# Designing a minibinder against a YbjN domain protein

The surface covered by the binder ran across a sheet of β-strands, the helices beside it and several surrounding loops, mixing hydrophobic side chains with polar and charged ones. It belonged to a YbjN domain-containing protein from Schlesneria paludicola. All structures and binding effects described here were computed rather than measured.

Target sequence: MSTFAARGVRFSYPDDWTLTQQQRDGVFSVHLQSPGTSFWLLTLLPDCPAVEDVLEAAISAYREEYREVDVYRQETPLAGLPTAACTLDFVCLDLVNSAVLKSVALPAFTAFVVFQGEGHEFETLQPQFTALMESLEYTLFDDELAEGVFRDDDGSVPDDAGDDASADDHQSRGDDA

Starting minibinder, 66 residues: MKRKKLTEEELAKLFAFLLSDFSLQSLYNFQKRNKKSSKELEEVIERLKKRHEKYEDFFDKYFKED

Here is the predicted structure of the unmutated complex.
Amino acid sequence: MSTFAARGVRFSYPDDWTLTQQQRDGVFSVHLQSPGTSFWLLTLLPDCPAVEDVLEAAISAYREEYREVDVYRQETPLAGLPTAACTLDFVCLDLVNSAVLKSVALPAFTAFVVFQGEGHEFETLQPQFTALMESLEYTLFDDELAEGVFRDDDGSVPDDAGDDASADDHQSRGDDA
Amino acid sequence: MKRKKLTEEELAKLFAFLLSDFSLQSLYNFQKRNKKSSKELEEVIERLKKRHEKYEDFFDKYFKED
Repeated sequence: MSTFAARGVRFSYPDDWTLTQQQRDGVFSVHLQSPGTSFWLLTLLPDCPAVEDVLEAAISAYREEYREVDVYRQETPLAGLPTAACTLDFVCLDLVNSAVLKSVALPAFTAFVVFQGEGHEFETLQPQFTALMESLEYTLFDDELAEGVFRDDDGSVPDDAGDDASADDHQSRGDDA
Repeated sequence: MKRKKLTEEELAKLFAFLLSDFSLQSLYNFQKRNKKSSKELEEVIERLKKRHEKYEDFFDKYFKED
């Protein structure tokens, strides 16, 4: 198990996955590539676009590339829970591929996560994706159920996290990207 | 930050750029690991390369990679 920590984000990932990162004018992205077709992507958008706009922009990118994209949107958050999520199925090289897309509004940025792979590999790697999403933390919101928001498309969470950590400070302090 | 507020169209182009790049890496891994070579695989790879290059040029004009 390897650990990444930068830009106020921390997570753990499999040792045989390859990590690359990019930053372009404040937009930060981390890419984890499995040895196969599966990958995991995190993008931090500092202009805080609405979570629905991020999700729809990502869906549009998939539909531009693939003609047959089936989109299964999750229920949108209610009462100020700022998340949007969907699952995509599409065919590439006669193989069904699945992607999970999740967008979350945080105080300093909108976070966007994608993980994707072809059907058999995607199913086999679900424990690794789940562990990765459970390990994902942004230090500015330890006071929220951040694990639950990143862990799973149903919103299931361990209930022991962050019950009193206030969102007292907006952005990370000392983050001078 | 650098006041780089993306419009909805620019956001879609950003994701097209990122997703095409990472999909290419997955397809290269699939091709090499499985020793699979087919006309369909090469066509998908070539299409994604062109999409990535198209949007890379866009971002080179507006953003600088670190």

The binder's first helix lay against the target's Leu41, Val54, Ala57 and Phe112, and its second against the target's Glu64, Glu65 and Leu93. Its end loops reached the target's Arg24, Asp25 and Asp47. Each variant carried mutations in the binder and was compared with the reference, the best design up to that point.

## 1. Lys5 and Phe63

The variant with leucine in place of Lys5 and asparagine in place of Phe63 was built from the starting design, and was predicted to bind neither more strongly nor more weakly. In the N-terminal loop, leucine rested against the target's Asp47 as lysine had. In the C-terminal loop, asparagine only grazed the target's Arg24 and Asp25, where the ring had packed. The reference stayed unchanged.

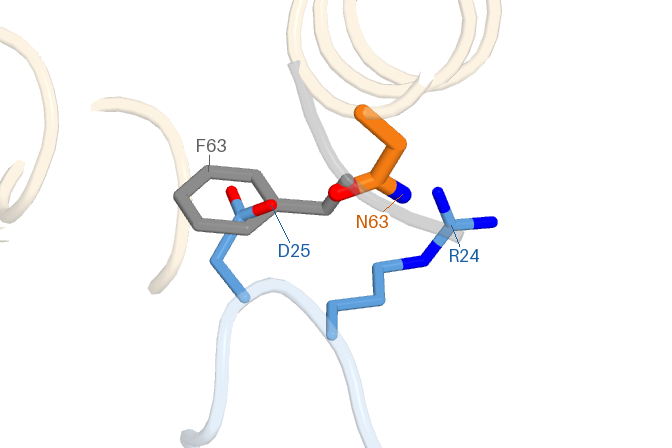
Asparagine in place of Phe63 near the target's Arg24 and Asp25, with the old side chain gray, the new one orange and target residues blue. In every panel, a dashed line is a polar contact in that particular model; the text goes by what most predictions agree on, which may be fewer bonds.

## 2. Glu65

Tyrosine in place of the binder's Glu65 was modeled next, and it appeared to leave binding unaffected. Both side chains lay against the target's Arg24 from the C-terminal loop, so the ring seemingly replaced a contact without adding one. Glutamate was kept.

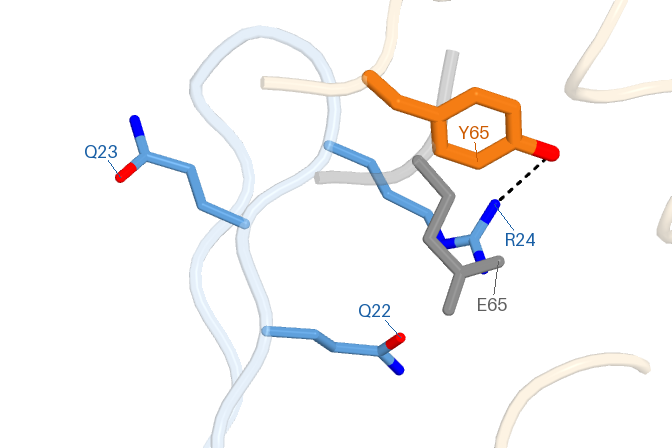
Tyrosine in place of the binder's Glu65, with the target's Gln22, Gln23 and Arg24.

## 3. Leu18

Introduced into the first helix, phenylalanine in place of Leu18 gave a greatly improved predicted affinity. Leucine had hardly reached the target's Gln22, Ser29, Leu41 and Thr43, whereas the ring settled against Ser29 and Leu41. It probably filled space over the sheet that leucine had left open. Elsewhere, the binder's Phe59 gained contact with the target's Gln22, while its Leu19 and Phe63 lost contact with the target's Phe39 and Asp25, respectively. This variant became the reference.

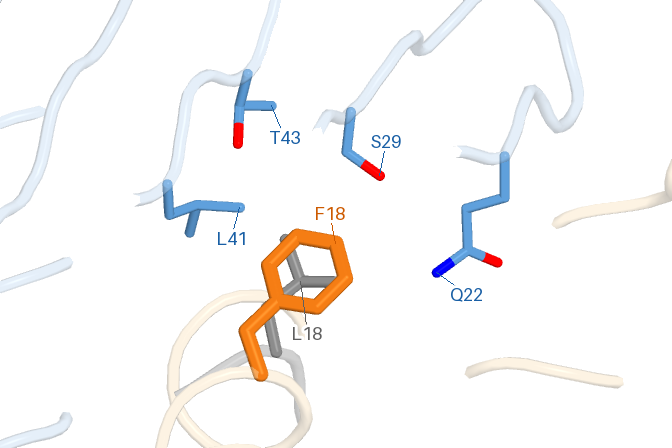
Phenylalanine in place of Leu18, with the target's Gln22, Ser29, Leu41 and Thr43.

## 4. Glu40 and Phe59

Lysine in place of Glu40, with tyrosine in place of Phe59, likely made a better binder than the reference. Both lay in the second helix. Glutamate had put a negative charge near the target's Asp94; lysine formed a salt bridge there and still touched the target's Leu93. Tyrosine preserved the ring's packing against the target's Gln22 and Arg24, and added a hydrogen bond to Gln22 and, through its backbone, to Arg24. Either mutation could explain the gain, and both were carried forward in the new reference.

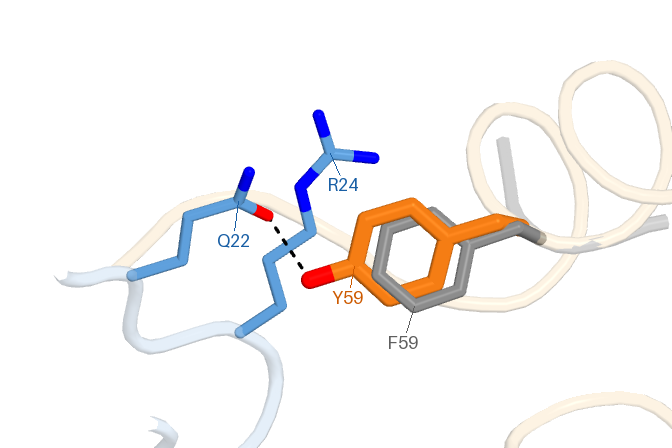
Tyrosine in place of Phe59, with the target's Gln22 and Arg24.

## 5. Lys35

Built from this reference, the variant with glycine in place of Lys35 was computed to be neither stronger nor weaker. Neither residue, in the loop between the helices, made lasting contact with the target, which probably explained the indifference. Lysine stayed.

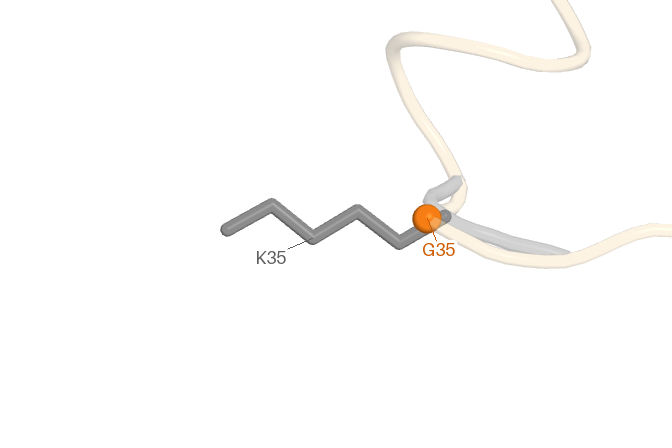
Glycine in place of Lys35, with no target residue near enough to draw.

## 6. Leu11 and Arg47

Tryptophan in place of Leu11 and histidine in place of Arg47 were modeled together, and appeared to impair binding severely. In the first helix, leucine had fitted against the target's Leu45, Val54 and Ala57. Tryptophan also reached Thr43 and Phe112 and hydrogen-bonded to the Val54 backbone, but the binder shifted, and its Phe15 left the target's Val54 and Ala57 for Ala61, Tyr62 and Val114. In the second helix, histidine lost arginine's salt bridge to the target's Glu65. Excess bulk, lost charge or both may have been responsible, and neither mutation was kept.

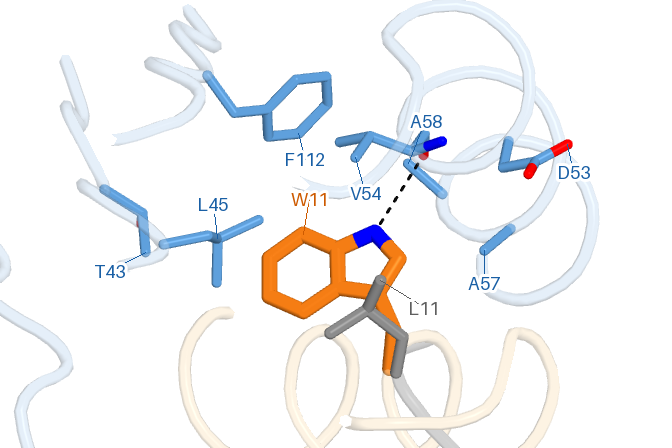
Tryptophan in place of Leu11, with the old binder laid onto the new pose near the target's Leu45, Val54, Ala57 and Phe112.

## 7. Phe18

With glutamate in place of Phe18, predicted affinity was compromised. Glutamate hydrogen-bonded to the target's Ser29 and Thr43 and still touched Leu41, but those bonds presumably did not repay the loss of the ring and the cost of partly burying a charge. The binder's Asp66 also lost its backbone pairing with the target's Gln23. Phenylalanine remained.

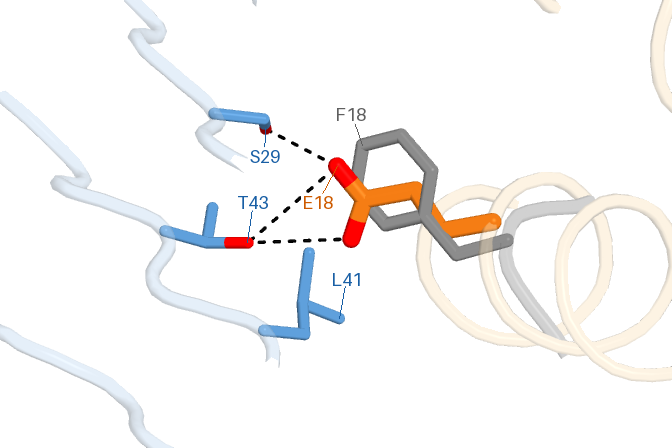
Glutamate in place of Phe18, with the target's Ser29, Leu41 and Thr43.

## 8. Leu6 and Glu65

Valine in place of Leu6, with alanine in place of the binder's Glu65, likely made a much poorer binder. Valine kept the backbone hydrogen bond to the target's Asp47 and also packed against it. Alanine gave up the packing and salt bridge that glutamate made with the target's Arg24 in this reference, and the binder's Lys4 and Lys64 lost interactions with the target's Asp25. Since tyrosine had been tolerated at position 65, side-chain reach may have mattered more than charge, although valine could not be excluded as the cause. Both were discarded.

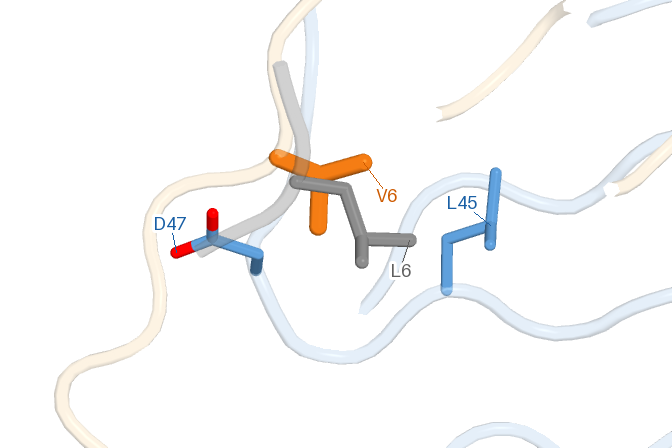
Valine in place of Leu6, with the target's Leu45 and Asp47.

## 9. Ala12 and Ser23

The variant with isoleucine in place of Ala12 and threonine in place of Ser23 was predicted to bind about as well as the reference. In the first helix, isoleucine extended alanine's contact with the target's Ala57 to Ser60 and Ala61, while threonine, like serine, only skimmed the target's Phe39, Tyr66 and Gln116. The binder's Arg51 and Tyr55 stopped packing against the target's Glu64, perhaps offsetting any gain. The reference stood.

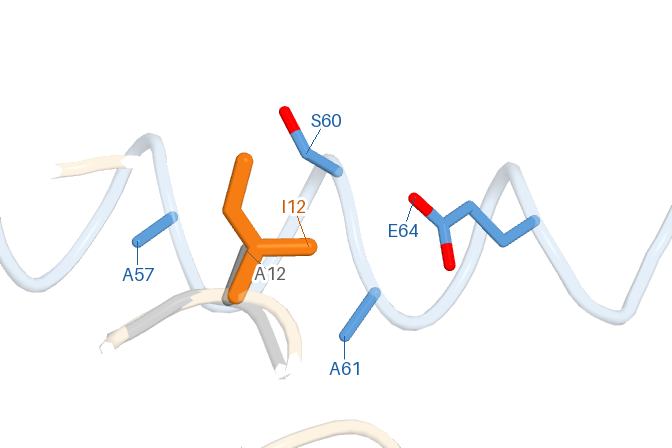
Isoleucine in place of Ala12, with the target's Ala57, Ser60, Ala61 and Glu64.

## 10. Lys5

Modeled alone, arginine in place of Lys5 appeared to leave binding as it was. Both positive side chains merely brushed the target's Asp47 without forming a salt bridge, and lysine was retained.

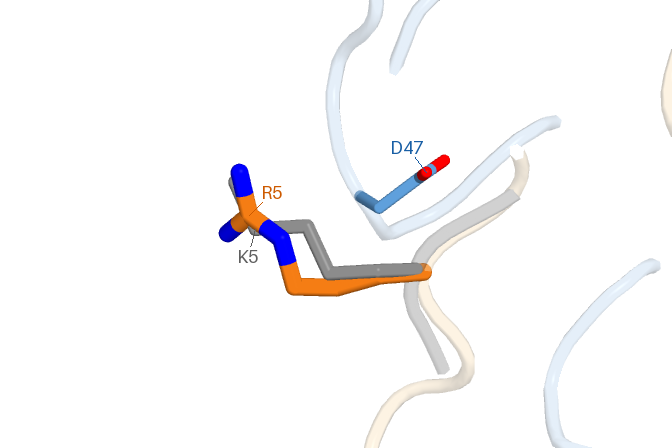
Arginine in place of Lys5, beside the target's Asp47.

## 11. Arg33 and Phe63

Introduced together, methionine in place of Arg33 and tyrosine in place of Phe63 sharply reduced predicted affinity. Arginine, in the first helix, had lain loosely near the target's Gly36, Thr37 and Glu121; methionine rested against Gly36. Tyrosine largely lost phenylalanine's contact with the target's Arg24. The binder also lost the salt bridge from Lys4 to the target's Asp25 and the hydrogen bond from Asn29 to the target's Ser34 backbone. These indirect losses may have mattered, but could not be assigned to either mutation. Neither was adopted.

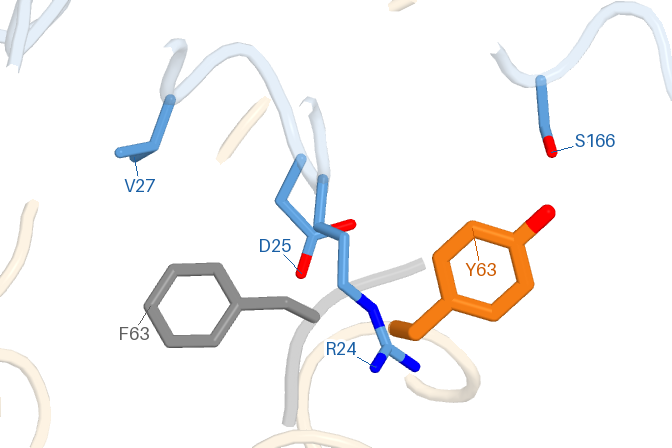
Tyrosine in place of Phe63, with the target's Arg24, Asp25 and Val27.

## 12. Phe63

Leucine in place of Phe63 was likely on par with the reference in binding. It still leaned on the target's Arg24 and added a hydrogen bond from its backbone, suggesting that a ring was unnecessary. The binder's Glu65 lost its salt bridge to that arginine, while its Lys54 gained one to the target's Glu64. Phenylalanine was kept.

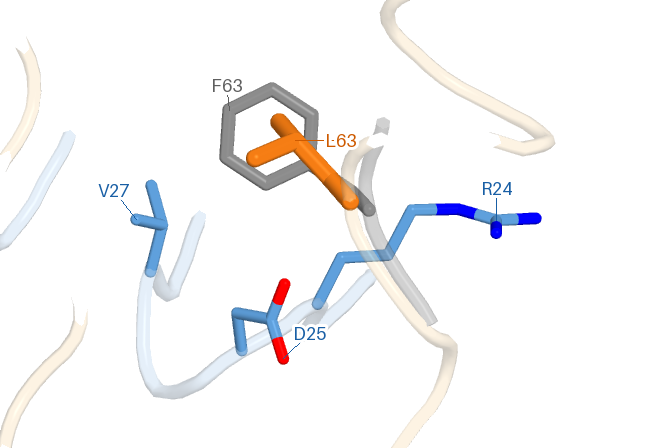
Leucine in place of Phe63, with the target's Arg24, Asp25 and Val27.

## 13. Lys5 and Ser26

The variant with asparagine in place of Lys5 and glutamine in place of Ser26 was predicted to be a far weaker binder. Lysine had scarcely met the target's Asp47, but serine, in the first helix, had nestled against the target's Thr37 and hydrogen-bonded to its backbone and to Gln33. The variant could not be placed reliably on the target, so its contacts were unknown. Position 5 had tolerated other residues, making glutamine the likelier cause. Both mutations were dropped.

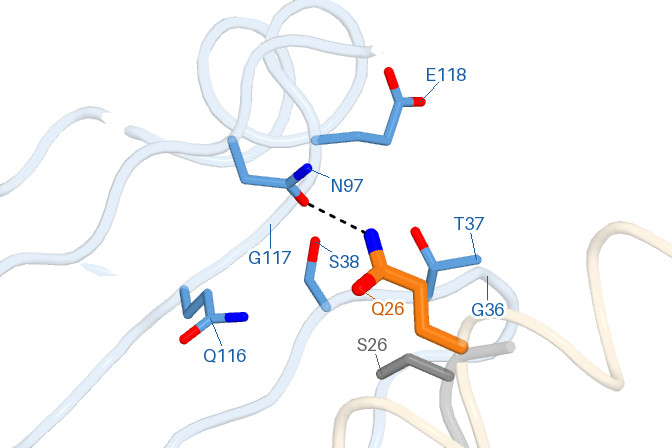
Glutamine in place of Ser26, with the target's Gly36, Thr37, Ser38 and Gln116.

## 14. Ser26 and Phe63

Histidine in place of Ser26 was modeled with tyrosine in place of Phe63, and the pair appeared to impair binding greatly. Again the binding position was too uncertain to read contacts from. Histidine may have been too large for serine's niche beside the target's Thr37, but tyrosine had also appeared in an earlier, much weaker prediction, so the cause remained open. The reference was retained.

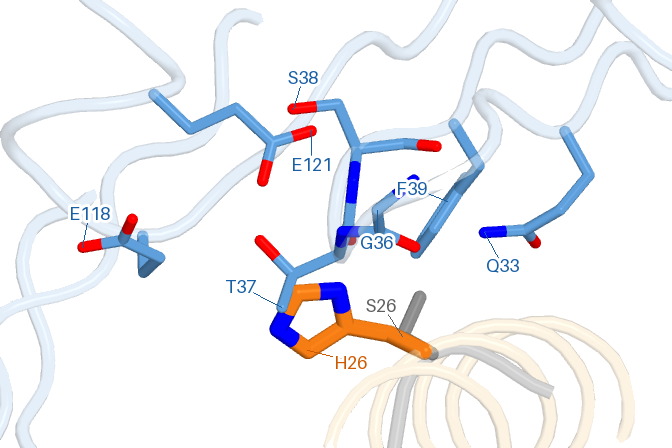
Histidine in place of Ser26, with the variant laid onto the earlier design's pose near the target's Gln33, Gly36 and Thr37.

## 15. Glu8

With glutamine in place of Glu8, predicted affinity was conserved. Early in the first helix, glutamine removed a like-charge pairing with the target's Asp53 and hydrogen-bonded to its backbone. These contacts did not explain the lack of a gain. Glutamate stayed.

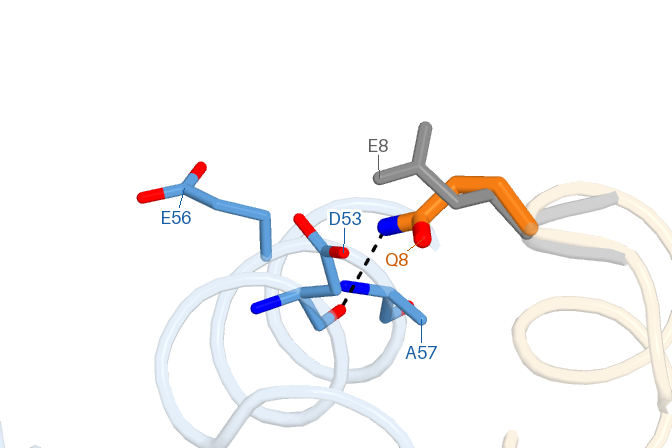
Glutamine in place of Glu8, with the target's Asp53, Glu56 and Ala57.

## 16. Ser26

Asparagine in place of Ser26 likely made a far poorer binder, and no dependable complex emerged. Here the mutation stood alone, tying the loss to this position. As asparagine, glutamine and histidine can all form hydrogen bonds, serine's small size and precise fit to the target's Gln33 and Thr37 were probably what counted. Serine was kept.

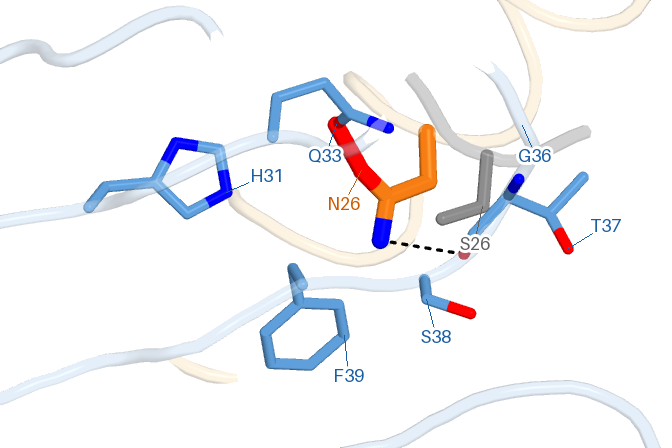
Asparagine in place of Ser26, with the target's His31, Gln33, Thr37 and Phe39.

## 17. Leu14 and Val44

The variant with isoleucine in place of Leu14 and leucine in place of Val44 was computed to bind much more weakly. In the first helix, isoleucine lost leucine's faint contact with the target's Val27 and Leu45. In the second, leucine met the target's Leu93 as valine had. Farther away, the binder's Lys64 lost its hydrogen bonds to the target's Asp25, and its Glu65 stopped packing against the target's Arg24. The local contacts did not account for so large a drop, and neither mutation was kept.

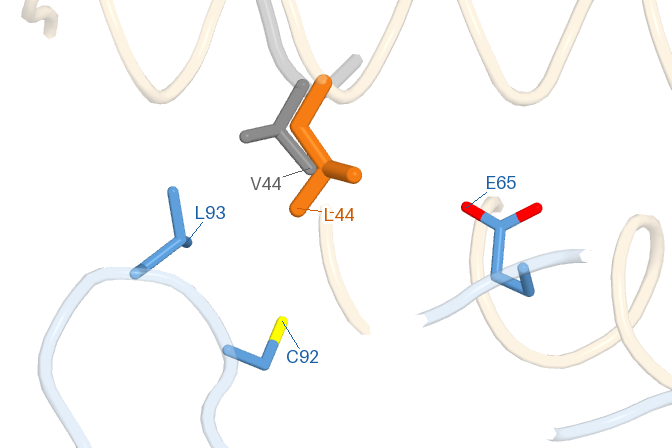
Leucine in place of Val44, with the target's Glu65, Cys92 and Leu93.

## What the predictions favored

The best design was variant 4, which carried Phe18, Lys40 and Tyr59. It had a confidently modeled interface and was predicted to bind far better than the starting design.

Final sequence: MKRKKLTEEELAKLFAFFLSDFSLQSLYNFQKRNKKSSKKLEEVIERLKKRHEKYEDFYDKYFKED

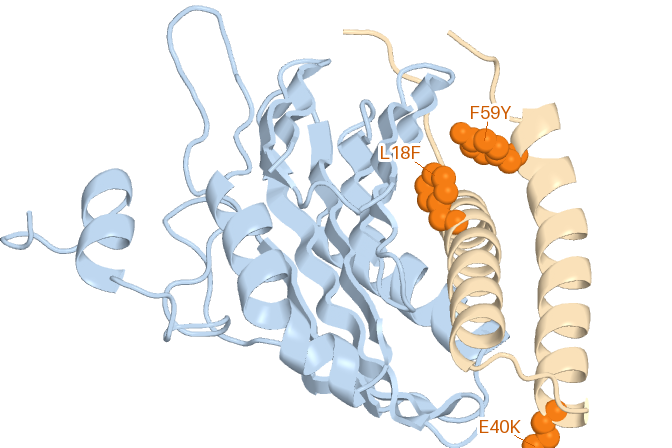
The final complex, with the target pale blue, the binder pale orange and side chains that differ from the start shown as orange spheres.

The predictions favored a hydrophobic face on the binder's first helix. Leu11 and Phe15 covered the target's Val54 and Ala57, and Phe18 and Phe22 covered the sheet around the target's Leu41. At position 18, an aromatic ring outperformed both leucine and glutamate. Position 26 called for the small hydroxyl side chain of serine beside the target's Gln33 and Thr37.

Around this core, the favored design matched the target's charges: Lys40 faced Asp94, Arg47 and Arg51 faced the Glu64–Glu65 patch, Lys4 faced Asp25, and Asp60 and the binder's Glu65 faced Arg24. Tyr59 supplied a ring and a hydrogen bond at the target's Gln22, although its benefit was never separated from that of Lys40. Binder positions 5, 8, 12, 23 and 35 offered some freedom.

The clearest things to avoid were a larger side chain at binder position 26 and a negative charge at 18. Tryptophan at 11, tyrosine at 63 and the other mutations from the unfavorable pairs warranted caution, but were not tested singly. Several large predicted losses coincided with a looser hold on the target's Arg24 and Asp25, which argued for preserving that edge of the interface.